# A nanobody against an archaeal RNA polymerase

The target is DNA-directed RNA polymerase from a Thermoprotei archaeon, possibly a single domain of it.

Target sequence: MIHIAERLTPDRVRPGDRYYKDTVTFEVVEVNKTADIRGMSIYIIAYRIIDHRGNRTFTSPVAHLFVTSGEDVKKHIMKVIDDYIKLRDQLLSAIR

Starting nanobody, numbered sequentially like the target: QVQLQESGGGSVQAGGSLKLSCAASGRTSGISYIGWFRQAPGQDREFVATIDRDGSTNYADSVKGRFTISRDNAKNTGYLQMNSLKPEDTAVYYCAAFVRESRGSYKFTAYWGQGTQVTVSS

Modelled complex:
């Protein structure tokens, strides 16, 4: 059987959805669909990063991810997680 | 109510630069994000960049390292510096302002400019 990865379009994203990588969780807080004057929808995904490392938990302020209706949201979510991990690791390296 | 006016579009050769401006007027104190989006003929509108009130930025992968978004809160104006332009950057560029619907809400009302054409020749 051949498995074909399914794209995650923004209309399928719901509050409470969670995406994981390493110790990091991307948690969807809210999803807003805005109509624009030109008839194209922008989705604004409110999210937080939760990072469980040992006995420590970091929870970020709510931030926003802006995507259009035709985009693969999972690529954007994984990039947000990867960027967080990169910054985290740079900061940890700098204080050591 | 927020009104947005883009400027700075035009035609350039590949490798050139342009700086777009987005002047906001009206009830501008509520603007949480200023963003740039673009739409090429026959394509869906694409996210380009956003900047929040504190100066935190996000960019589409396709423009990262080439485009810089900024804002001048005193002038209620956002900017998009576009360097190393490519023919695939050709599009109408739209400024957007995102105003929080209510205190404590994660929902926004979007206000849009009319768009400014950017054309990059090979």
């Amino acid at each position: 059987m051949i498995h074909i990865a399914e794209r995650l379009t923004p209309d399928r994203v719901r509050p409470g959805d969670r995406y994981y990588k390493d110790t990091v969780t991307f948690e969807v807080v809210e999803v807003n669909k805005t109509a624009d004057i030109r008839g194209m929808s922008i989705y604004i995904i409110a999210y937080r990063i939760i990072d469980h490392r040992g006995n420590r938990t970091f929870t970020s302020p709510v931030a926003h991810l802006f995507v259009t209706s035709g985009e693969d949201v999972k690529k954007h979510i994984m990039k947000v997680i990867d960027d967080y991990i990169k910054l985290r690791d740079q900061l940890l390296s700098a204080i050591r | 109510q927020v009104q947005l006016q883009e400027s700075g579009g035009g035609s350039v050769q590949a490798g050139g630069s342009l700086k777009l401006s987005c002047a906001a007027s009206g009830r501008t104190s509520g603007i949480s994000y200023i963003g740039w989006f673009r739409q090429a003929p026959g394509q869906d509108r694409e996210f380009v960049a956003t900047i929040d009130r504190d100066g935190s930025t996000n960019y589409a992968d396709s423009v990262k390292g080439r485009f810089t978004i900024s804002r001048d809160n005193a002038k209620n104006t956002g900017y998009l510096q576009m360097n190393s332009l490519k023919p695939e950057d050709t599009a109408v560029y739209y400024c957007a302002a995102f105003v929080r619907e209510s205190r404590g809400s994660y929902k926004f009302t979007a206000y849009w400019g009319q768009g400014t054409q950017v054309t990059v020749s090979s």

All structures and outcomes here are a structural model's predictions, plausible but untested by experiment.

## The nanobody's contacts with the target strands

Q: What follows from changing the binder's tyrosine 33 to arginine and tyrosine 106 to phenylalanine?

A: The candidate is predicted to bind much worse than the starting design, which remains the working design. In CDR1, Tyr33 lies against target His64 and Phe66 and hydrogen-bonds to His64. In CDR3, Tyr106 covers target Val29, Glu30, Ala46 and Val62. The candidate cannot be placed reliably, so its contacts are unknown, but charged arginine may be a poor substitute for a ring.

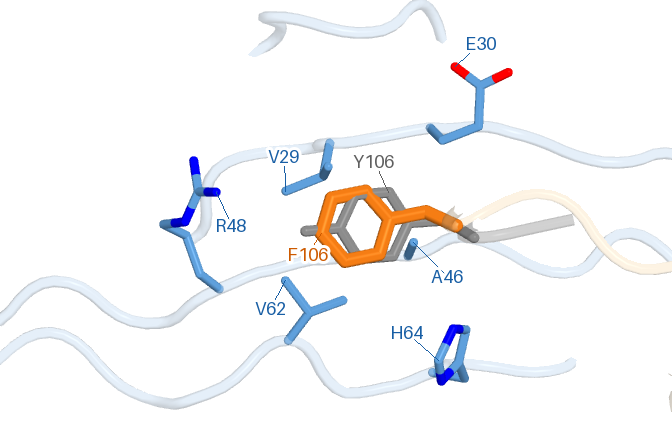
Tyrosine 106 to phenylalanine near target Val29, Glu30, Ala46 and Val62, with the old side chain gray, the new one orange and target residues blue. Throughout, dashed lines are the polar contacts of just the one model drawn; some don't hold up in repeat predictions, and the text doesn't count them.

Q: What about tyrosine 33 to leucine, threonine 50 to arginine and phenylalanine 98 to aspartate?

A: Predicted binding is far worse, with no dependable pose. All three original residues touch target Phe66, Thr50 from CDR2 and Phe98 from CDR3, and Phe98 also meets target Ile44. Bringing charges to this nonpolar patch probably costs water contacts without compensation.

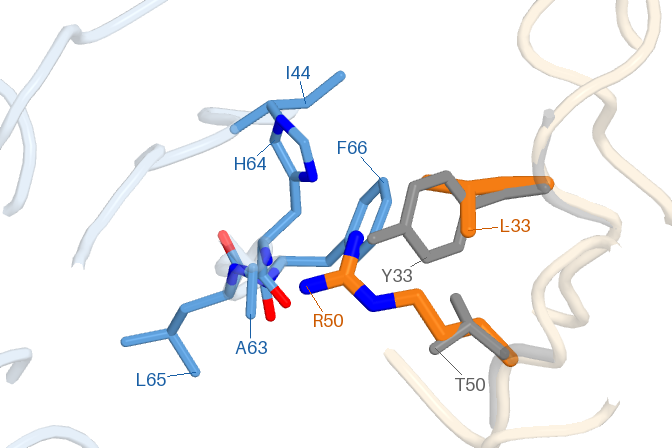
Threonine 50 to arginine and tyrosine 33 to leucine, overlaid on the earlier design's pose near target Ile44, His64 and Phe66.

Q: How do phenylalanine 108 to isoleucine and alanine 110 to phenylalanine, both in CDR3, fare?

A: This candidate is predicted to bind worse. Phe108 rests on target Ile44 and His64, with a backbone hydrogen bond to target Asn32, while Ala110 touches target Thr34. Isoleucine may cover too little, or the new ring may be crowded; the uncertain placement cannot tell us which.

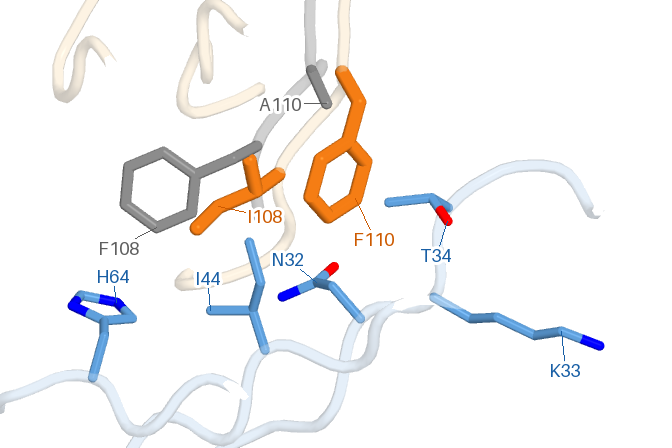
Phenylalanine 108 to isoleucine and alanine 110 to phenylalanine beside target Asn32, Thr34, Ile44 and His64.

Q: What comes of tyrosine 33 to aspartate with alanine 110 to leucine?

A: The model predicts much worse binding and finds no convincing arrangement. Aspartate offers a charge where a ring met target His64 and Phe66, and leucine adds bulk by target Thr34. Either could be responsible.

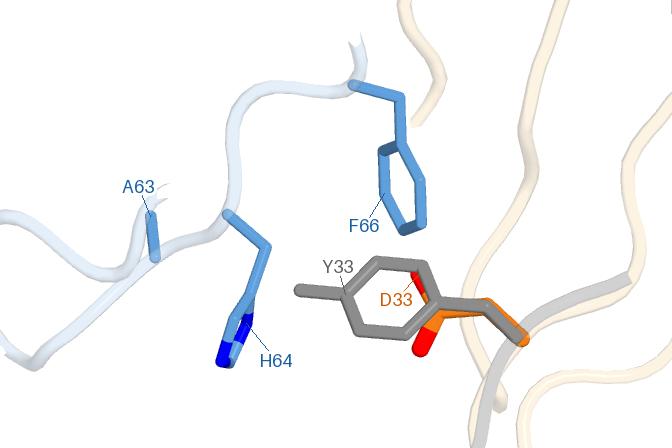
Tyrosine 33 to aspartate, overlaid on the earlier design's pose beside target His64 and Phe66.

Q: Suppose we change threonine 50 to asparagine, phenylalanine 98 to valine and phenylalanine 108 to glutamine?

A: Binding is predicted to be worse, and the pose is unresolved. The rings that covered target Ile44, His64 and Phe66 give way to a small side chain and a polar one, which likely bury less nonpolar surface.

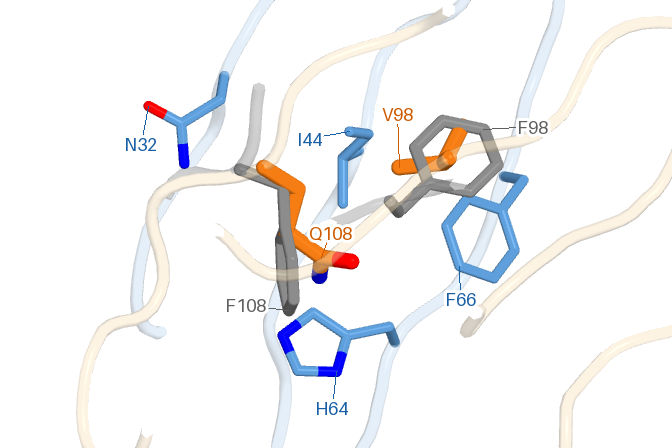
Phenylalanine 108 to glutamine and phenylalanine 98 to valine near target Ile44, His64 and Phe66.

Q: What is the effect of tyrosine 33 to valine, phenylalanine 98 to valine and tyrosine 106 to isoleucine?

A: The candidate is expected to bind far worse, and cannot be positioned with confidence. All three replacements are hydrophobic, but short, branched side chains probably lack the reach of rings across the target surface from Val29 to Phe66.

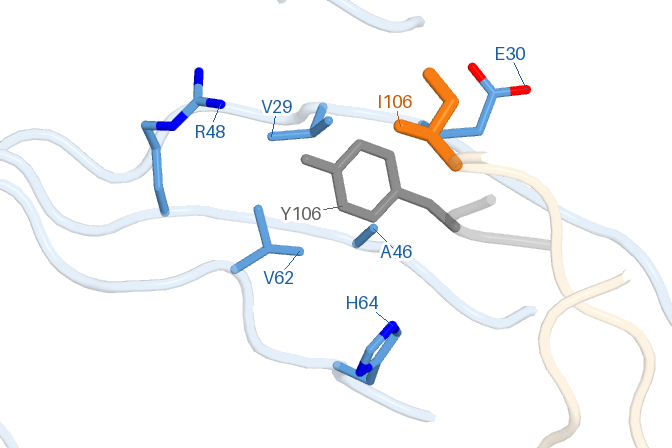
Tyrosine 106 to isoleucine among target Val29, Glu30, Ala46 and Val62.

Q: And threonine 50 to valine, phenylalanine 98 to tyrosine and lysine 107 to phenylalanine?

A: Much worse binding is predicted, without a trustworthy pose, so the starting sequence is still the working design. In CDR3, Lys107 touches target Asn32 and forms a salt bridge with target Glu30, which phenylalanine cannot do. Tyr98 would also bring a hydroxyl toward target Ile44 and Phe66. Their shares of the loss cannot be separated.

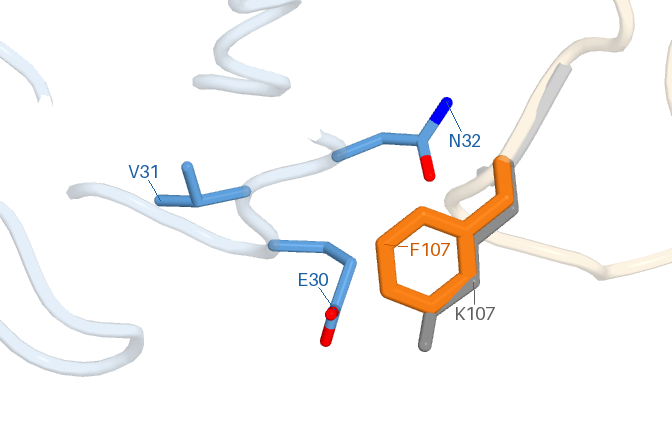
Lysine 107 to phenylalanine, overlaid on the earlier design's pose near target Glu30 and Asn32.

## CDR1 and CDR2 beside target His64

Q: What happens with tyrosine 33 to phenylalanine, aspartate 52 to glutamate and asparagine 58 to arginine?

A: This candidate is predicted to bind better and becomes the working design. Phe33 gives up the hydrogen bond but keeps its ring against target His64 and Phe66. Neither CDR2 position had a lasting contact before. Now Glu52 grazes target His64, and the long Arg58 touches target Leu65 and hydrogen-bonds to target Tyr47 and the His64 backbone.

Elsewhere, Phe108 settles against target Asn32 and framework Trp112 hydrogen-bonds to the backbone of target Ala35, while Lys107 loses its salt bridge with target Glu30. Arginine's reach is a plausible source of the gain, though no replacement is tested alone.

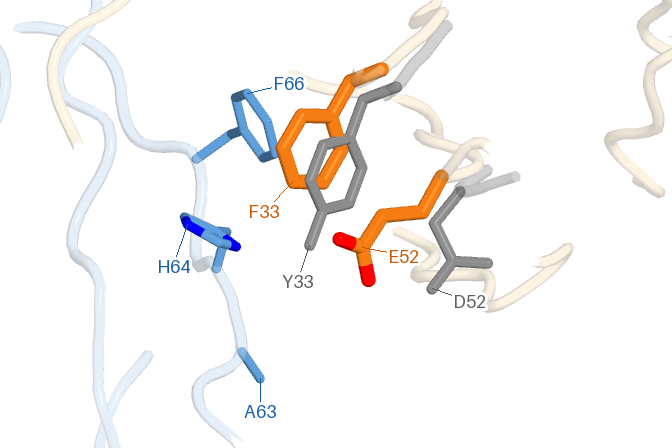
Tyrosine 33 to phenylalanine and aspartate 52 to glutamate beside target His64 and Phe66.

## From target Thr34 across to Phe66

Q: How does the working design respond to glycine 30 to leucine, threonine 109 to aspartate and alanine 110 to proline?

A: It is predicted to bind far worse, with no reliable placement. Of these binder positions, only Ala110 regularly meets the target, at Thr34. The contacts do not explain the loss, although replacing glycine or adding proline can reshape a loop.

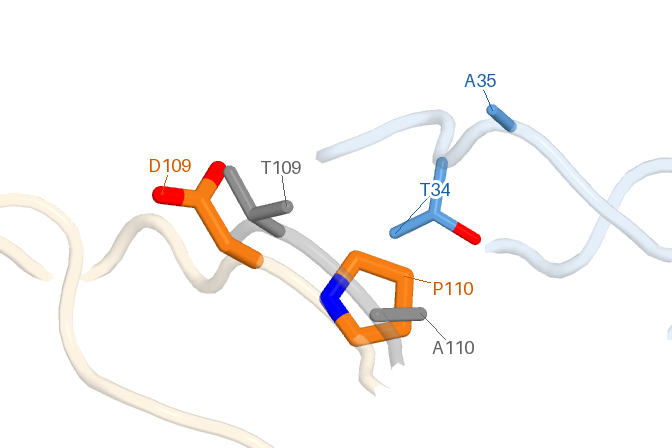
Alanine 110 to proline and threonine 109 to aspartate near target Thr34 and Ala35.

Q: What if we pair serine 32 to asparagine, in CDR1, with alanine 110 to proline?

A: The prediction is worse binding. Binder position 32 stays clear of the target, and Pro110 touches target Thr34 as alanine did. However, Arg58 parts from target Leu65, framework Tyr94 from target Ile37, and Phe108 no longer leans on target Asn32, suggesting a looser fit.

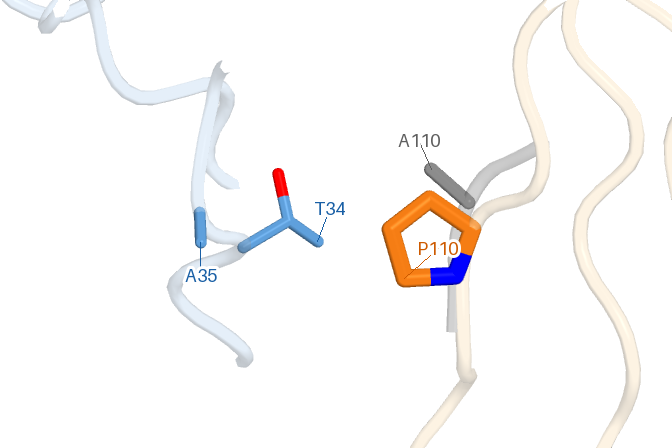
Alanine 110 to proline next to target Thr34 and Ala35.

Q: What results from phenylalanine 33 to tyrosine, threonine 50 to serine and arginine 58 to proline?

A: The candidate is predicted to bind much worse, and its pose is uncertain. Tyrosine was compatible with target His64 and Phe66 at the start, so the other replacements are likelier causes. Serine has less to offer target Phe66, and proline cannot donate arginine's hydrogen bonds and may distort the binder's backbone.

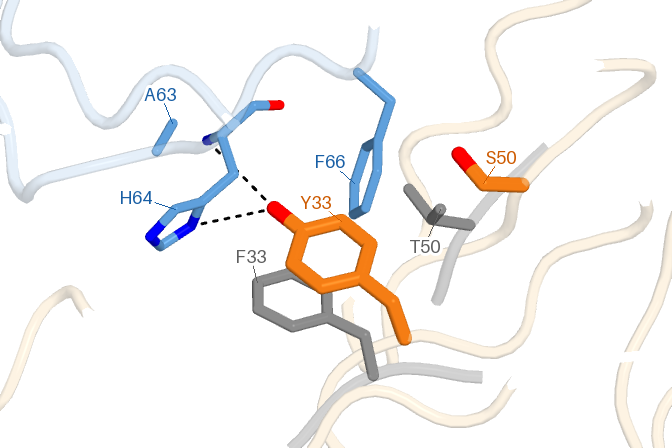
Phenylalanine 33 to tyrosine and threonine 50 to serine near target His64 and Phe66.

Q: How about glutamate 101 to arginine, in CDR3, with alanine 110 to proline?

A: Predicted binding is worse. Position 101 makes no lasting contact with either charge, and Pro110 keeps the contact with target Thr34. Phe108 stops resting on target Asn32, but that explains little by itself.

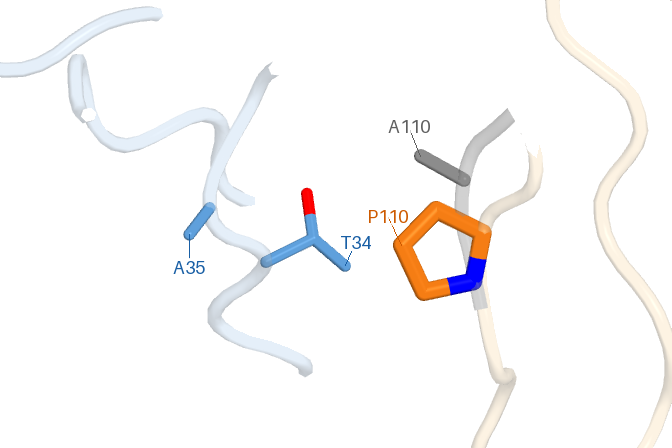
Alanine 110 to proline, with target Thr34 and Ala35 alongside.

Q: What do phenylalanine 33 to glutamine and tyrosine 106 to lysine do?

A: They are predicted to make binding far worse, leaving no credible pose. Flexible polar chains probably cannot stand in for the rings against target His64 and Phe66 and over target Val29 and Ala46.

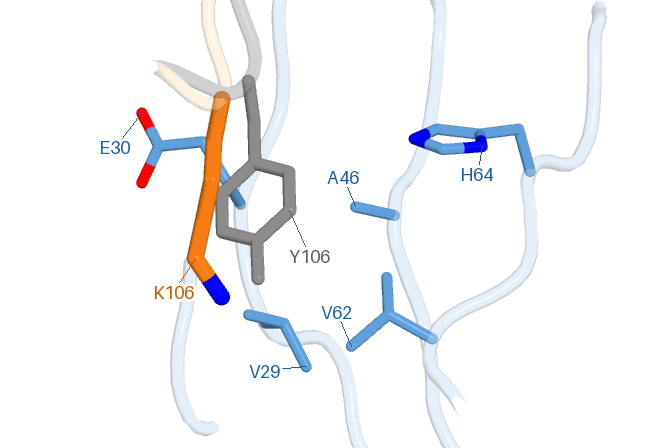
Tyrosine 106 to lysine near target Val29, Glu30, Ala46 and Val62.

Q: Where do lysine 107 to leucine and alanine 110 to leucine lead?

A: The candidate is expected to bind much worse and has no settled position. In the working design Lys107 touches only target Asn32, so a broken salt bridge is not the explanation. Leucine may suit that polar neighbor poorly, or be too large beside target Thr34.

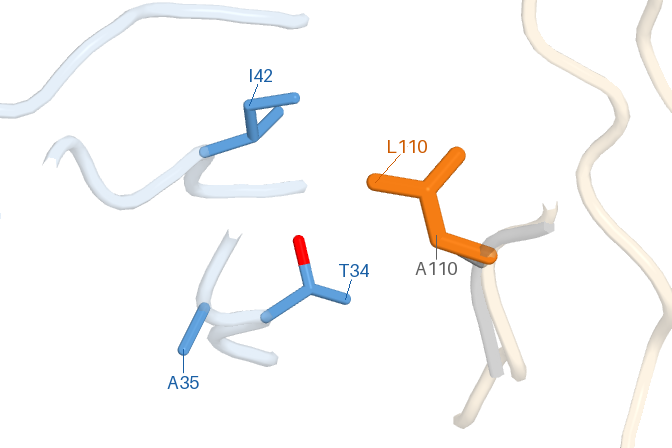
Alanine 110 to leucine near target Thr34, Ala35 and Ile42.

Q: What follows from aspartate 54 to glycine, in CDR2, with alanine 110 to proline?

A: This candidate is predicted to bind far better and becomes the working design. Position 54 has no regular contact before or after, while Pro110 meets target Ala35 as well as Thr34. Phe33 gains target Ile44, and framework Phe37 and Asp44 gain target Met40 and Arg38, respectively. Framework Arg45 loses its salt bridge with target Asp36. Arg58 trades its earlier hydrogen bonds for ones to target His76 and the Phe66 backbone, plus a salt bridge with target Glu71.

Every earlier candidate with Pro110 was predicted to bind worse, so proline cannot simply take the credit. Glycine may relax the CDR2 turn and let the pair of replacements reseat the binder.

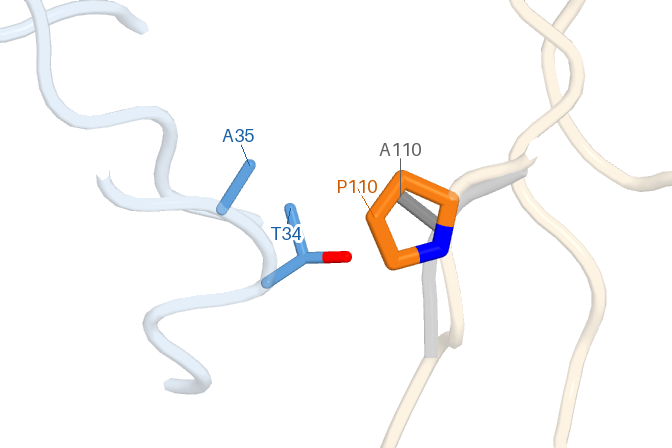
Alanine 110 to proline beside target Thr34 and Ala35.

## The patch around target Val29 and Ala46

Q: What is the result of glutamate 52 to tyrosine and tyrosine 106 to glutamine?

A: Binding is predicted to be much worse. Tyr52 loses glutamate's faint contact with target His64. Gln106 keeps target Glu30 and Ala46 and hydrogen-bonds to His64, but leaves target Val29. The binder shifts, and the recent contacts of Phe33, Phe37 and Asp44 disappear. Arg45 regains its salt bridge with target Asp36 and Arg58 its bond to target Tyr47, yet these polar links apparently do not repay the lost packing.

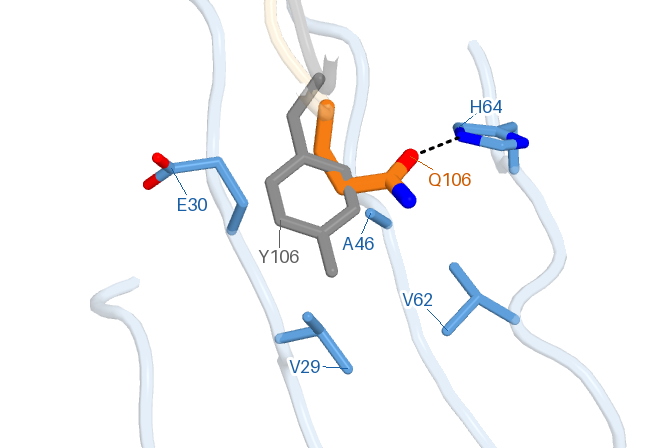
Tyrosine 106 to glutamine among target Val29, Glu30, Ala46 and His64.

Q: How do arginine 58 to asparagine, phenylalanine 98 to leucine and tyrosine 106 to tryptophan fare?

A: The model predicts far worse binding and cannot place the candidate securely, so the working design stands. Asparagine cannot form the salt bridge with target Glu71, leucine may cover less of target Thr34, Ile42 and Phe66, and tryptophan may be too bulky over target Val29 and Ala46.

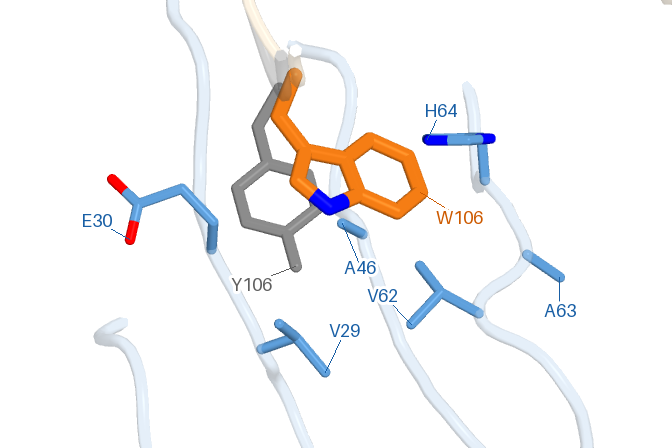
Tyrosine 106 to tryptophan, overlaid on the earlier design's pose near target Val29, Glu30 and Ala46.

## What this target wants from a binder

The best design carries Phe33, Glu52, Gly54, Arg58 and Pro110. It has a confidently modelled interface and is predicted to bind far better than the start.

Final sequence: QVQLQESGGGSVQAGGSLKLSCAASGRTSGISFIGWFRQAPGQDREFVATIERGGSTRYADSVKGRFTISRDNAKNTGYLQMNSLKPEDTAVYYCAAFVRESRGSYKFTPYWGQGTQVTVSS

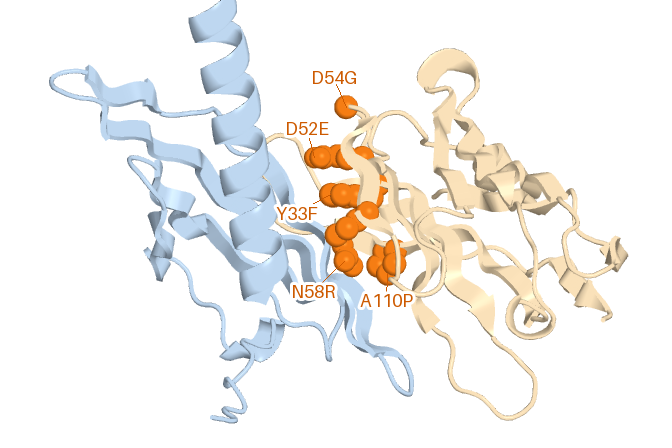
The whole final complex, with the target pale blue, the binder pale orange and side chains that differ from the start as orange spheres.

The predictions favor aromatic coverage of the target's strands: binder Phe33, Phe98 and Phe108 over target Ile42, Ile44, His64 and Phe66, and Tyr106 over target Val29, Glu30 and Ala46. Binder Thr50 and framework Phe47 also meet target Phe66, while framework Phe37 and Trp112 extend the cover to target Ile37, Met40 and Ile42.

Polar partners are favored around this patch: binder Arg58 for target Glu71 and His76, Asp44 for target Arg38, and Lys107 and the Phe108 backbone for target Asn32. At binder position 110, the preference is for something compact against target Thr34, with proline favored only alongside Gly54.

The predictions argue against swapping the rings for charged, polar or smaller aliphatic side chains, against leucine or phenylalanine at 110, and against giving up Thr50, Arg58 or Lys107. Since every candidate combines replacements, these preferences describe combinations more securely than single residues.